# Designing a minibinder against a Clostridium DUF3343 protein

This site on a DUF3343 domain-containing protein from Clostridium mixes a tyrosine and aliphatic side chains with positive charges and polar loops. A binder must cover the nonpolar surface while replacing the hydrogen bonds that polar groups lose when water is displaced.

Target sequence: MKAVVNEYLAIFTGHNKGGYLYKRILKKTSKVELVSAPCKISYGCSQAIRFKEEEMQIVLKEAKKLNITPKGVYKIIPKGRLENYEKVEWEIKNY

Starting minibinder, 87 residues: SEELKKLRKLGKKIGKFVTDKEDLKFLFRVIYEQEEPELVMEMLKIQLHSVLVKKIPKYKEKGEELYKIKNVDEFEKKANEYIKLLQ

This is the structural model for those sequences.
Amino acid sequence: MKAVVNEYLAIFTGHNKGGYLYKRILKKTSKVELVSAPCKISYGCSQAIRFKEEEMQIVLKEAKKLNITPKGVYKIIPKGRLENYEKVEWEIKNY
Amino acid sequence: SEELKKLRKLGKKIGKFVTDKEDLKFLFRVIYEQEEPELVMEMLKIQLHSVLVKKIPKYKEKGEELYKIKNVDEFEKKANEYIKLLQ
């Protein structure tokens, strides 16, 4: 089993924004995953998109194109068999 | 466009069955602000599938057929069939 390194969660409000964005991202890359938002950072029954650092700009740019602002982006921090989450500042690079 | 008009009308019909206020706000934002029919249709598929599953759980699997439809007129026909099930 490979270590979880440089993976992130993008969290969205509502129940269907994550799924909508996910399906649009899949047209550009298959290296993203639609998951349930962890209870520690959940805002109700919401979905999240899990992705590696390499997909960050694709995820953020597609979200901006669709006018879907993440409620937050969290870095996944492994802690033994558990996962912690660290909220990160994010920006879209234009180059 | 004529496709966009059909999808917006269809989106309003689907909206009548959406109970979550955040989902409804996003649905209407997409149908009135998005100018690409493909992007509007994708949102309608997701929202219609979601409301259908809530009422008729077996449609979690059967409703996946919506995502295979690429033609707007074909989608409109299938969507109206599903809307009858919600009524």

All structures and binding outcomes here are computed predictions, untested by experiment. Each mutant is made from and compared with the parent sequence, meaning the best design so far. Edits always refer to the binder.

## 1. E22V, R29I, E38D

With E22V, R29I and E38D, predicted affinity is greatly diminished. In the parent sequence, Glu22 and Glu38 form salt bridges with target Lys17 and Lys27, while Arg29 hydrogen-bonds to the backbone of target Asn67. The mutant cannot be placed reliably. Removing two polar groups and shortening a third could explain this, but their effects are not separated.

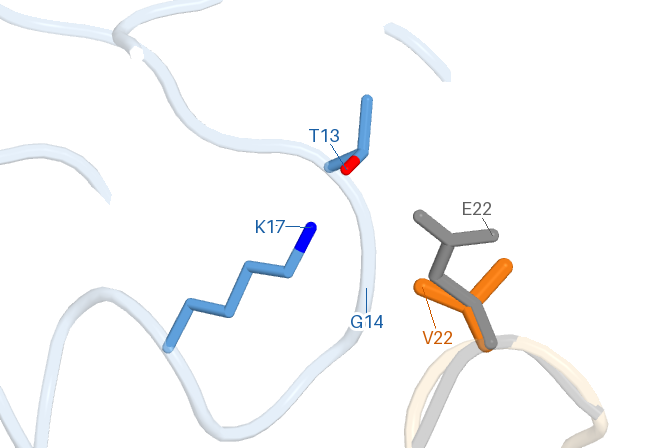
E22V overlaid on the parent pose, with the old side chain gray, the new one orange and target Thr13, Gly14 and Lys17 blue. Here and below, any dashes link polar atoms that lie close in one sampled model; some don't hold up in repeat predictions, and the text doesn't count them.

## 2. D23I, F26E, I46K

When you put D23I, F26E and I46K into the binder, predicted affinity falls sharply. Binder Asp23 had hydrogen-bonded to target His15 and Asn16, while Phe26 and Ile46 lay against target Tyr20 and its neighbors. No dependable binding mode emerges, plausibly because a polar contact turns hydrophobic and two hydrophobic contacts acquire charges.

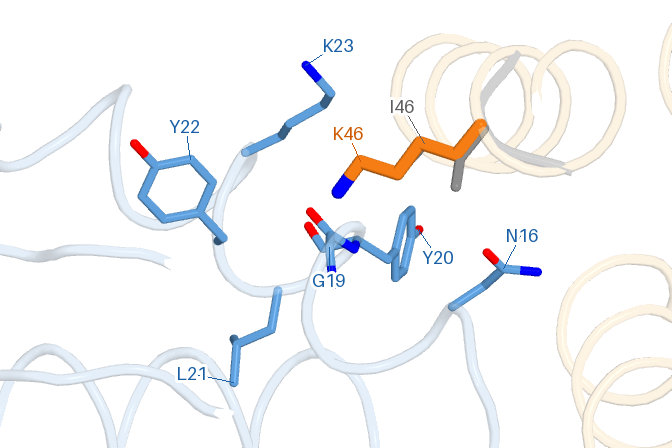
I46K overlaid on the parent pose, near target Asn16, Tyr20 and Lys23.

## 3. Y32K, L39N, M43I

After Y32K, L39N and M43I, modelled binding improves, and all three edits carry forward. Binder Asn39 keeps leucine's backbone hydrogen bond to target Tyr20 and its packing against Arg24. Binder Ile43 still meets Tyr20, and position 32 has no lasting contact before or after.

Elsewhere, binder Glu22 gains packing against target Lys17, and binder Arg29 bonds to the backbone of target Leu66. Binder Asp20 loses its bond to target His15, and Ile46 its contact with target Lys23. The helices may seat better, though no single edit can be credited.

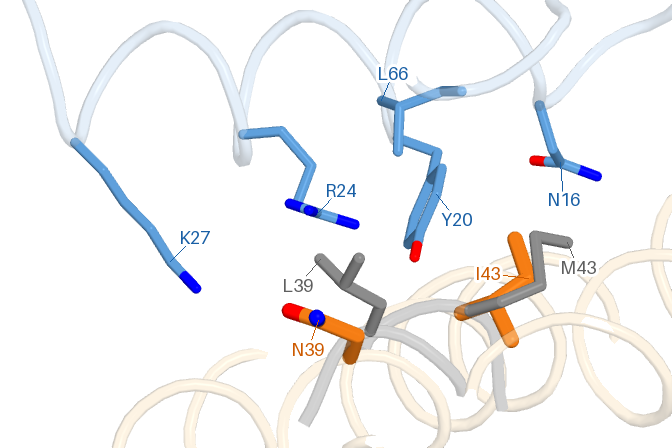
L39N and M43I near target Asn16, Tyr20, Arg24 and Lys27.

## 4. E42Q

E42Q renders the binder far less potent in the prediction. Glu42 had rested against target Tyr20 and Lys23, and the mutant has no well-defined placement. Glutamine is similar in size but neutral, suggesting that negative charge matters beside this basic helix.

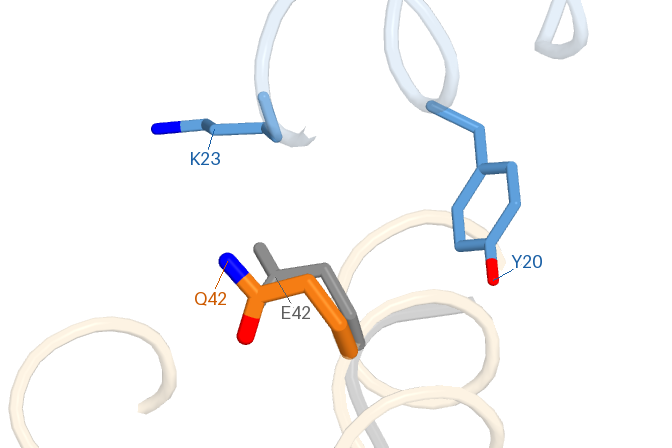
E42Q overlaid on the parent pose, beside target Tyr20 and Lys23.

## 5. I31L, E64K

Together, I31L and E64K are predicted to be unfavorable for binding. Neither position steadily touches the target, yet binder Glu22 loses its contacts with target Thr13 and Gly14. Any effect is presumably indirect.

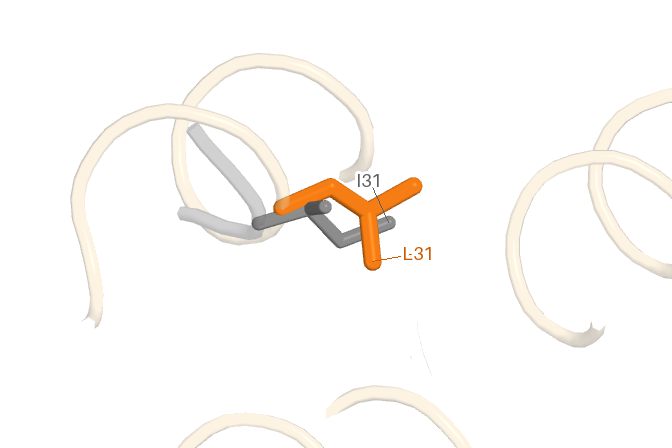
I31L, with no target residue close enough to draw.

## 6. E36D

With E36D, computed affinity is diminished relative to the parent sequence. Neither acid at this loop position engages the target consistently, so contacts do not explain the loss.

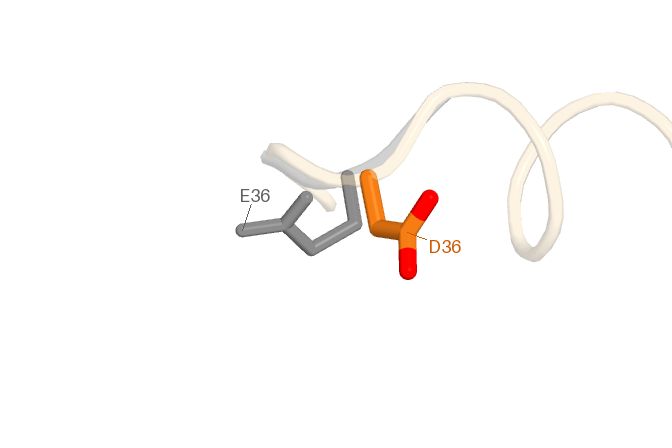
E36D, with no target residue nearby.

## 7. E22L, F26L, S50F

When you introduce E22L, F26L and S50F, expected affinity drops steeply. Binder Glu22 had bonded to target Thr13 and Lys17, Phe26 had covered target Lys17, Tyr20 and Ile68, and Ser50 had grazed target Asn16. The mutant's placement is uncertain. Lost charge, lost aromatic surface and added bulk are all possible causes.

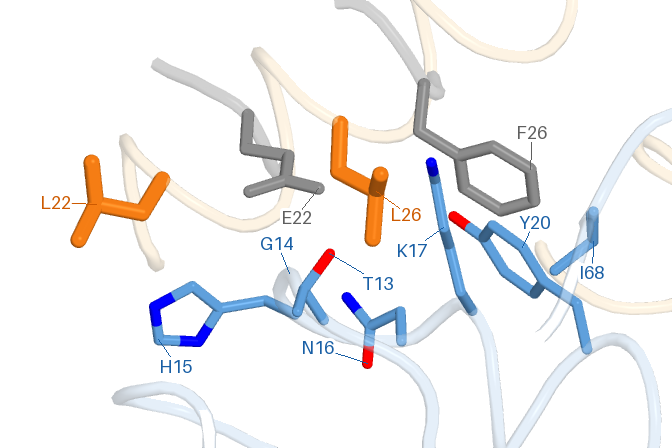
E22L and F26L near target Thr13, Lys17, Tyr20 and Ile68.

## 8. E22H, E38D, I46M

Predicted binding deteriorates greatly after E22H, E38D and I46M. The edits alter the salt-bridge partners of target Lys17 and Lys27, along with a branched side chain against target Asn16 and Tyr20. No reliable complex results. Weaker charge pairing is plausible, since histidine is mostly neutral and aspartate has less reach.

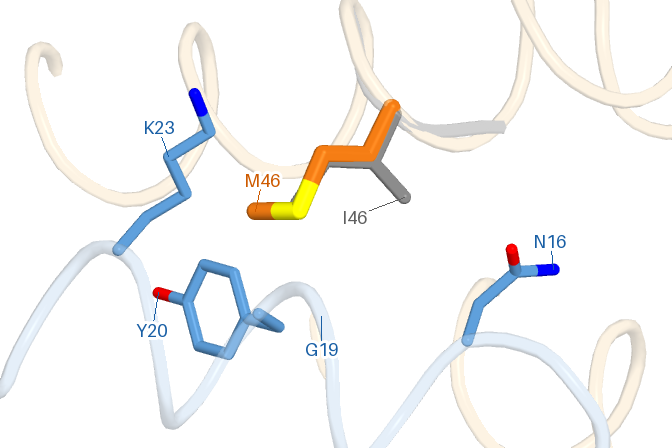
I46M overlaid on the parent pose, near target Asn16, Gly19 and Tyr20.

## 9. E64K

E64K alone makes the binder more potent in the model and joins the parent sequence. This helix 4 position still has no persistent target contact. However, binder Asp23 and Phe26 gain contacts with target Asn16, while binder Glu22 leaves target Gly14. The charge reversal may subtly adjust the binder's fit. The result also implicates I31L, at least in combination, in the loss seen in mutant 5.

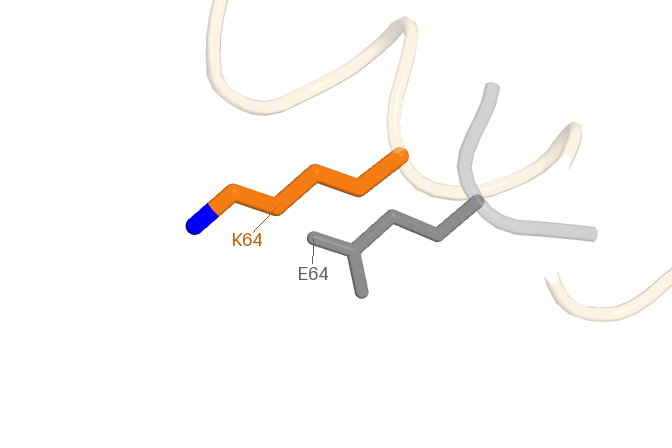
E64K, with no target residue within drawing distance.

## 10. E22F, E42F, I46L

E22F, E42F and I46L are predicted to be highly unfavorable together. Aromatic rings replace the acids facing target Lys17 and Lys23, and leucine reshapes the side chain lying against target Asn16, Gly19 and Tyr20. The mutant finds no convincing pose, consistent with a need for negative charge along this surface.

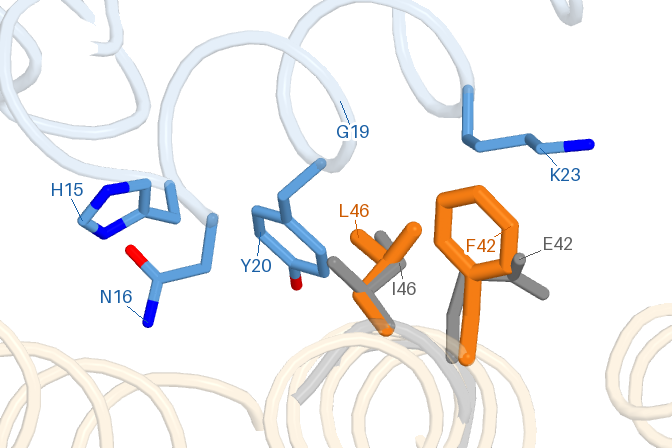
E42F and I46L overlaid on the parent pose, near target Asn16, Tyr20 and Lys23.

## 11. F26H, Q34I

With F26H and Q34I, modelled affinity is much diminished. Binder Phe26 had spanned target Asn16, Lys17, Tyr20 and Ile68, while Gln34 hydrogen-bonded to target Arg24. The new contacts cannot be assigned. Histidine's smaller, polar ring may cover the patch poorly, and isoleucine's side chain cannot hydrogen-bond.

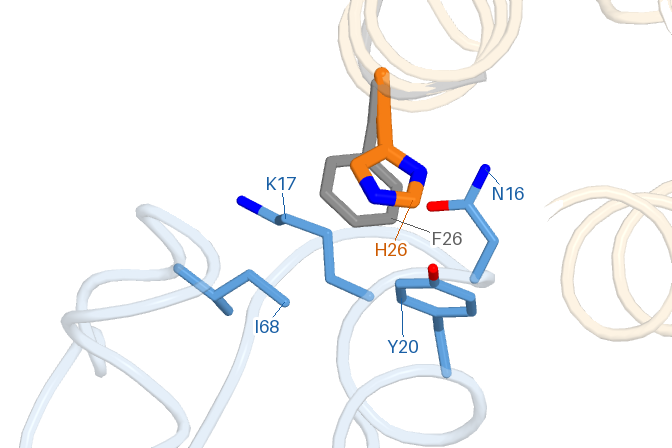
F26H overlaid on the parent pose, among target Asn16, Lys17, Tyr20 and Ile68.

## 12. D23Y, I43P, Q47R

When you put in D23Y, I43P and Q47R, predicted affinity plunges. All three original residues touch target Asn16, with Gln47 supplying a hydrogen bond, and the mutant has no trustworthy placement. Tyrosine and arginine may crowd the target loop, while proline may distort binder helix 3.

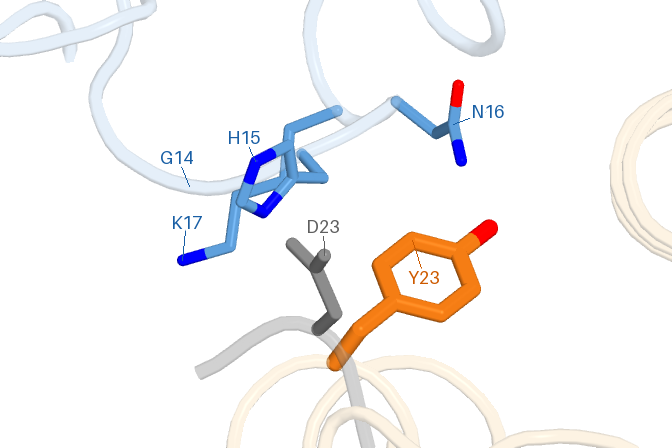
D23Y beside target Gly14, His15, Asn16 and Lys17.

## 13. E22L, F26L

Computed binding deteriorates severely after E22L and F26L, again leaving no clear pose. The pair is therefore damaging even without the S50F of mutant 7. Leucine cannot pair ionically with target Lys17, and probably covers target Tyr20 and Ile68 less well than phenylalanine.

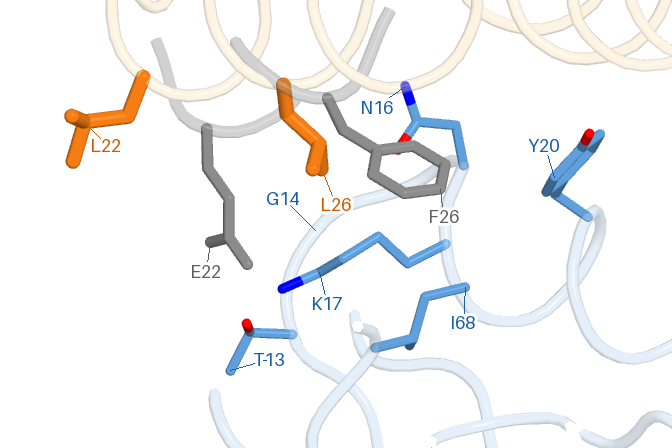
E22L and F26L overlaid on the parent pose, near target Thr13, Lys17, Tyr20 and Ile68.

## 14. D20N, E22D, I43L

D20N, E22D and I43L leave predicted potency about the same and are not kept. Binder Asp22 preserves the bonds to target Thr13 and Lys17, and Leu43 still meets target Asn16 and Tyr20. Binder Asn20 only brushes target Gly14 and His15. Binder Phe26 and Gln34 lose contact with target Asn16 and Arg24, respectively, while Asp23 gains contact with target Gly14. Retaining an acid at 22 and an aliphatic residue at 43 probably explains the tolerance.

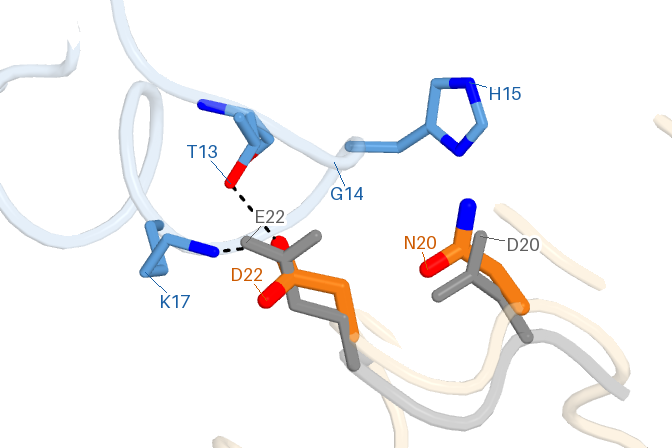
D20N and E22D near target Thr13, Gly14, His15 and Lys17.

## 15. Q34E, E42D

Q34E and E42D are predicted to be favorable, and both carry forward. Where Gln34 hydrogen-bonded to target Arg24, Glu34 forms a salt bridge and also bonds to target Tyr20. Binder Asp42 keeps its charge and Tyr20 packing but leaves target Lys23, and binder Asp20 stops packing against target His15. The new ion pair is a likely contributor, although neither edit is tested alone.

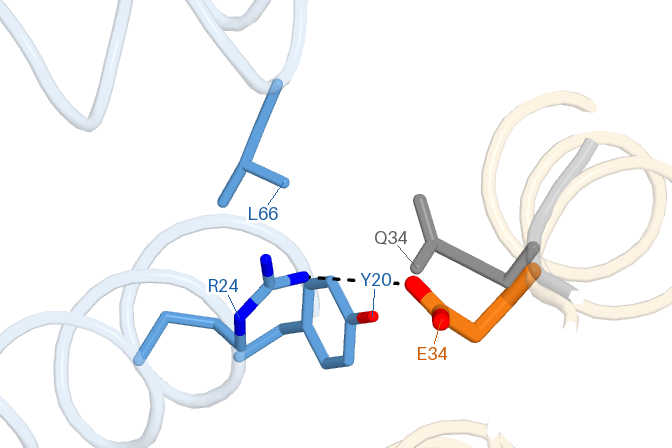
Q34E near target Tyr20, Arg24 and Leu66.

## 16. D23N

With D23N, predicted affinity is greatly diminished. Asp23 had hydrogen-bonded to the side chain and backbone of target His15, whereas Asn23 only skims His15 and Asn16. Binder Glu22 also loses target Thr13 and Lys17. The carboxylate appears to anchor this stretch in a way that a neutral amide cannot.

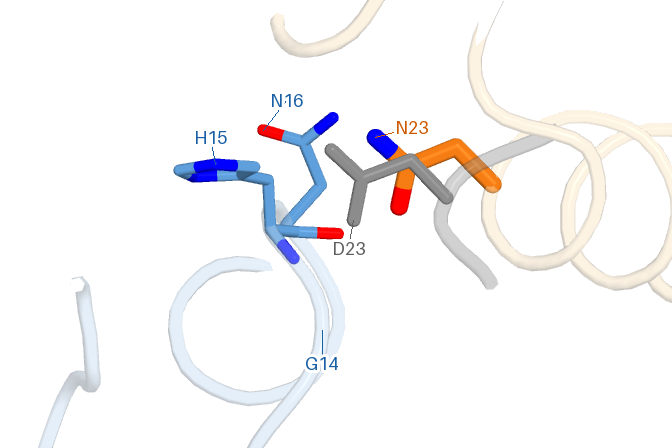
D23N beside target Gly14, His15 and Asn16.

## 17. D23E, E34D

When you introduce D23E and E34D, modelled affinity falls. Both acids retain their predecessors' contacts, but binder Glu22 loses target Thr13 and Lys17. The longer side chain at 23 may displace its neighbor, though E34D could also contribute.

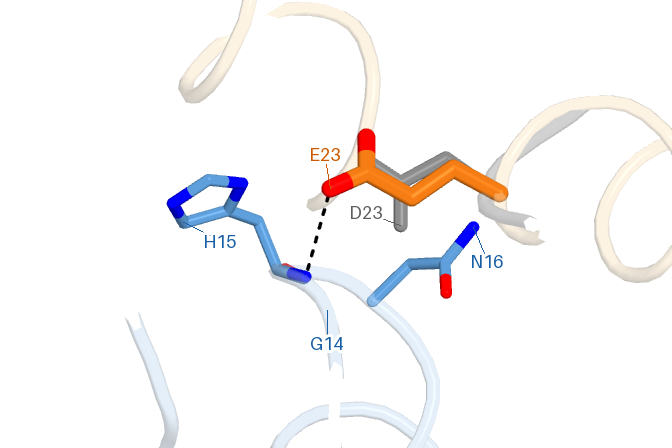
D23E beside target Gly14, His15 and Asn16.

## The final design and what the target wants

Mutant 15 is the best design, with far better predicted binding than the start. It carries Y32K, Q34E, L39N, E42D, M43I and E64K.

Final sequence: SEELKKLRKLGKKIGKFVTDKEDLKFLFRVIKEEEEPENVMDILKIQLHSVLVKKIPKYKEKGKELYKIKNVDEFEKKANEYIKLLQ

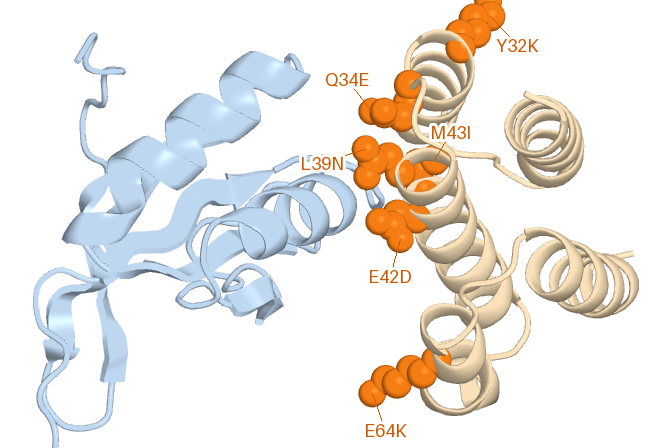
The final complex, with the target pale blue, the binder pale orange and side chains that differ from the start as orange spheres.

The predictions favor a nonpolar center bordered by acids. Binder Phe26, Val30, Ile43 and Ile46 gather around target Tyr20, and leucine appears tolerable at 43. Around them, the preferred residues are aspartate at 23 for target His15, either acid at 22 for target Thr13 and Lys17, glutamate at 34 for target Arg24 and Tyr20, and an acid at 42. Binder Arg29, Asn39 and Gln47 add hydrogen bonds to the target's Leu66–Asn67 backbone, Lys27 and Asn16, respectively.

The clearest changes to avoid are those that neutralize binder positions 23 or 42. Combined edits also argue against removing the acid at 22, replacing Phe26 or Ile46, and putting proline in helix 3.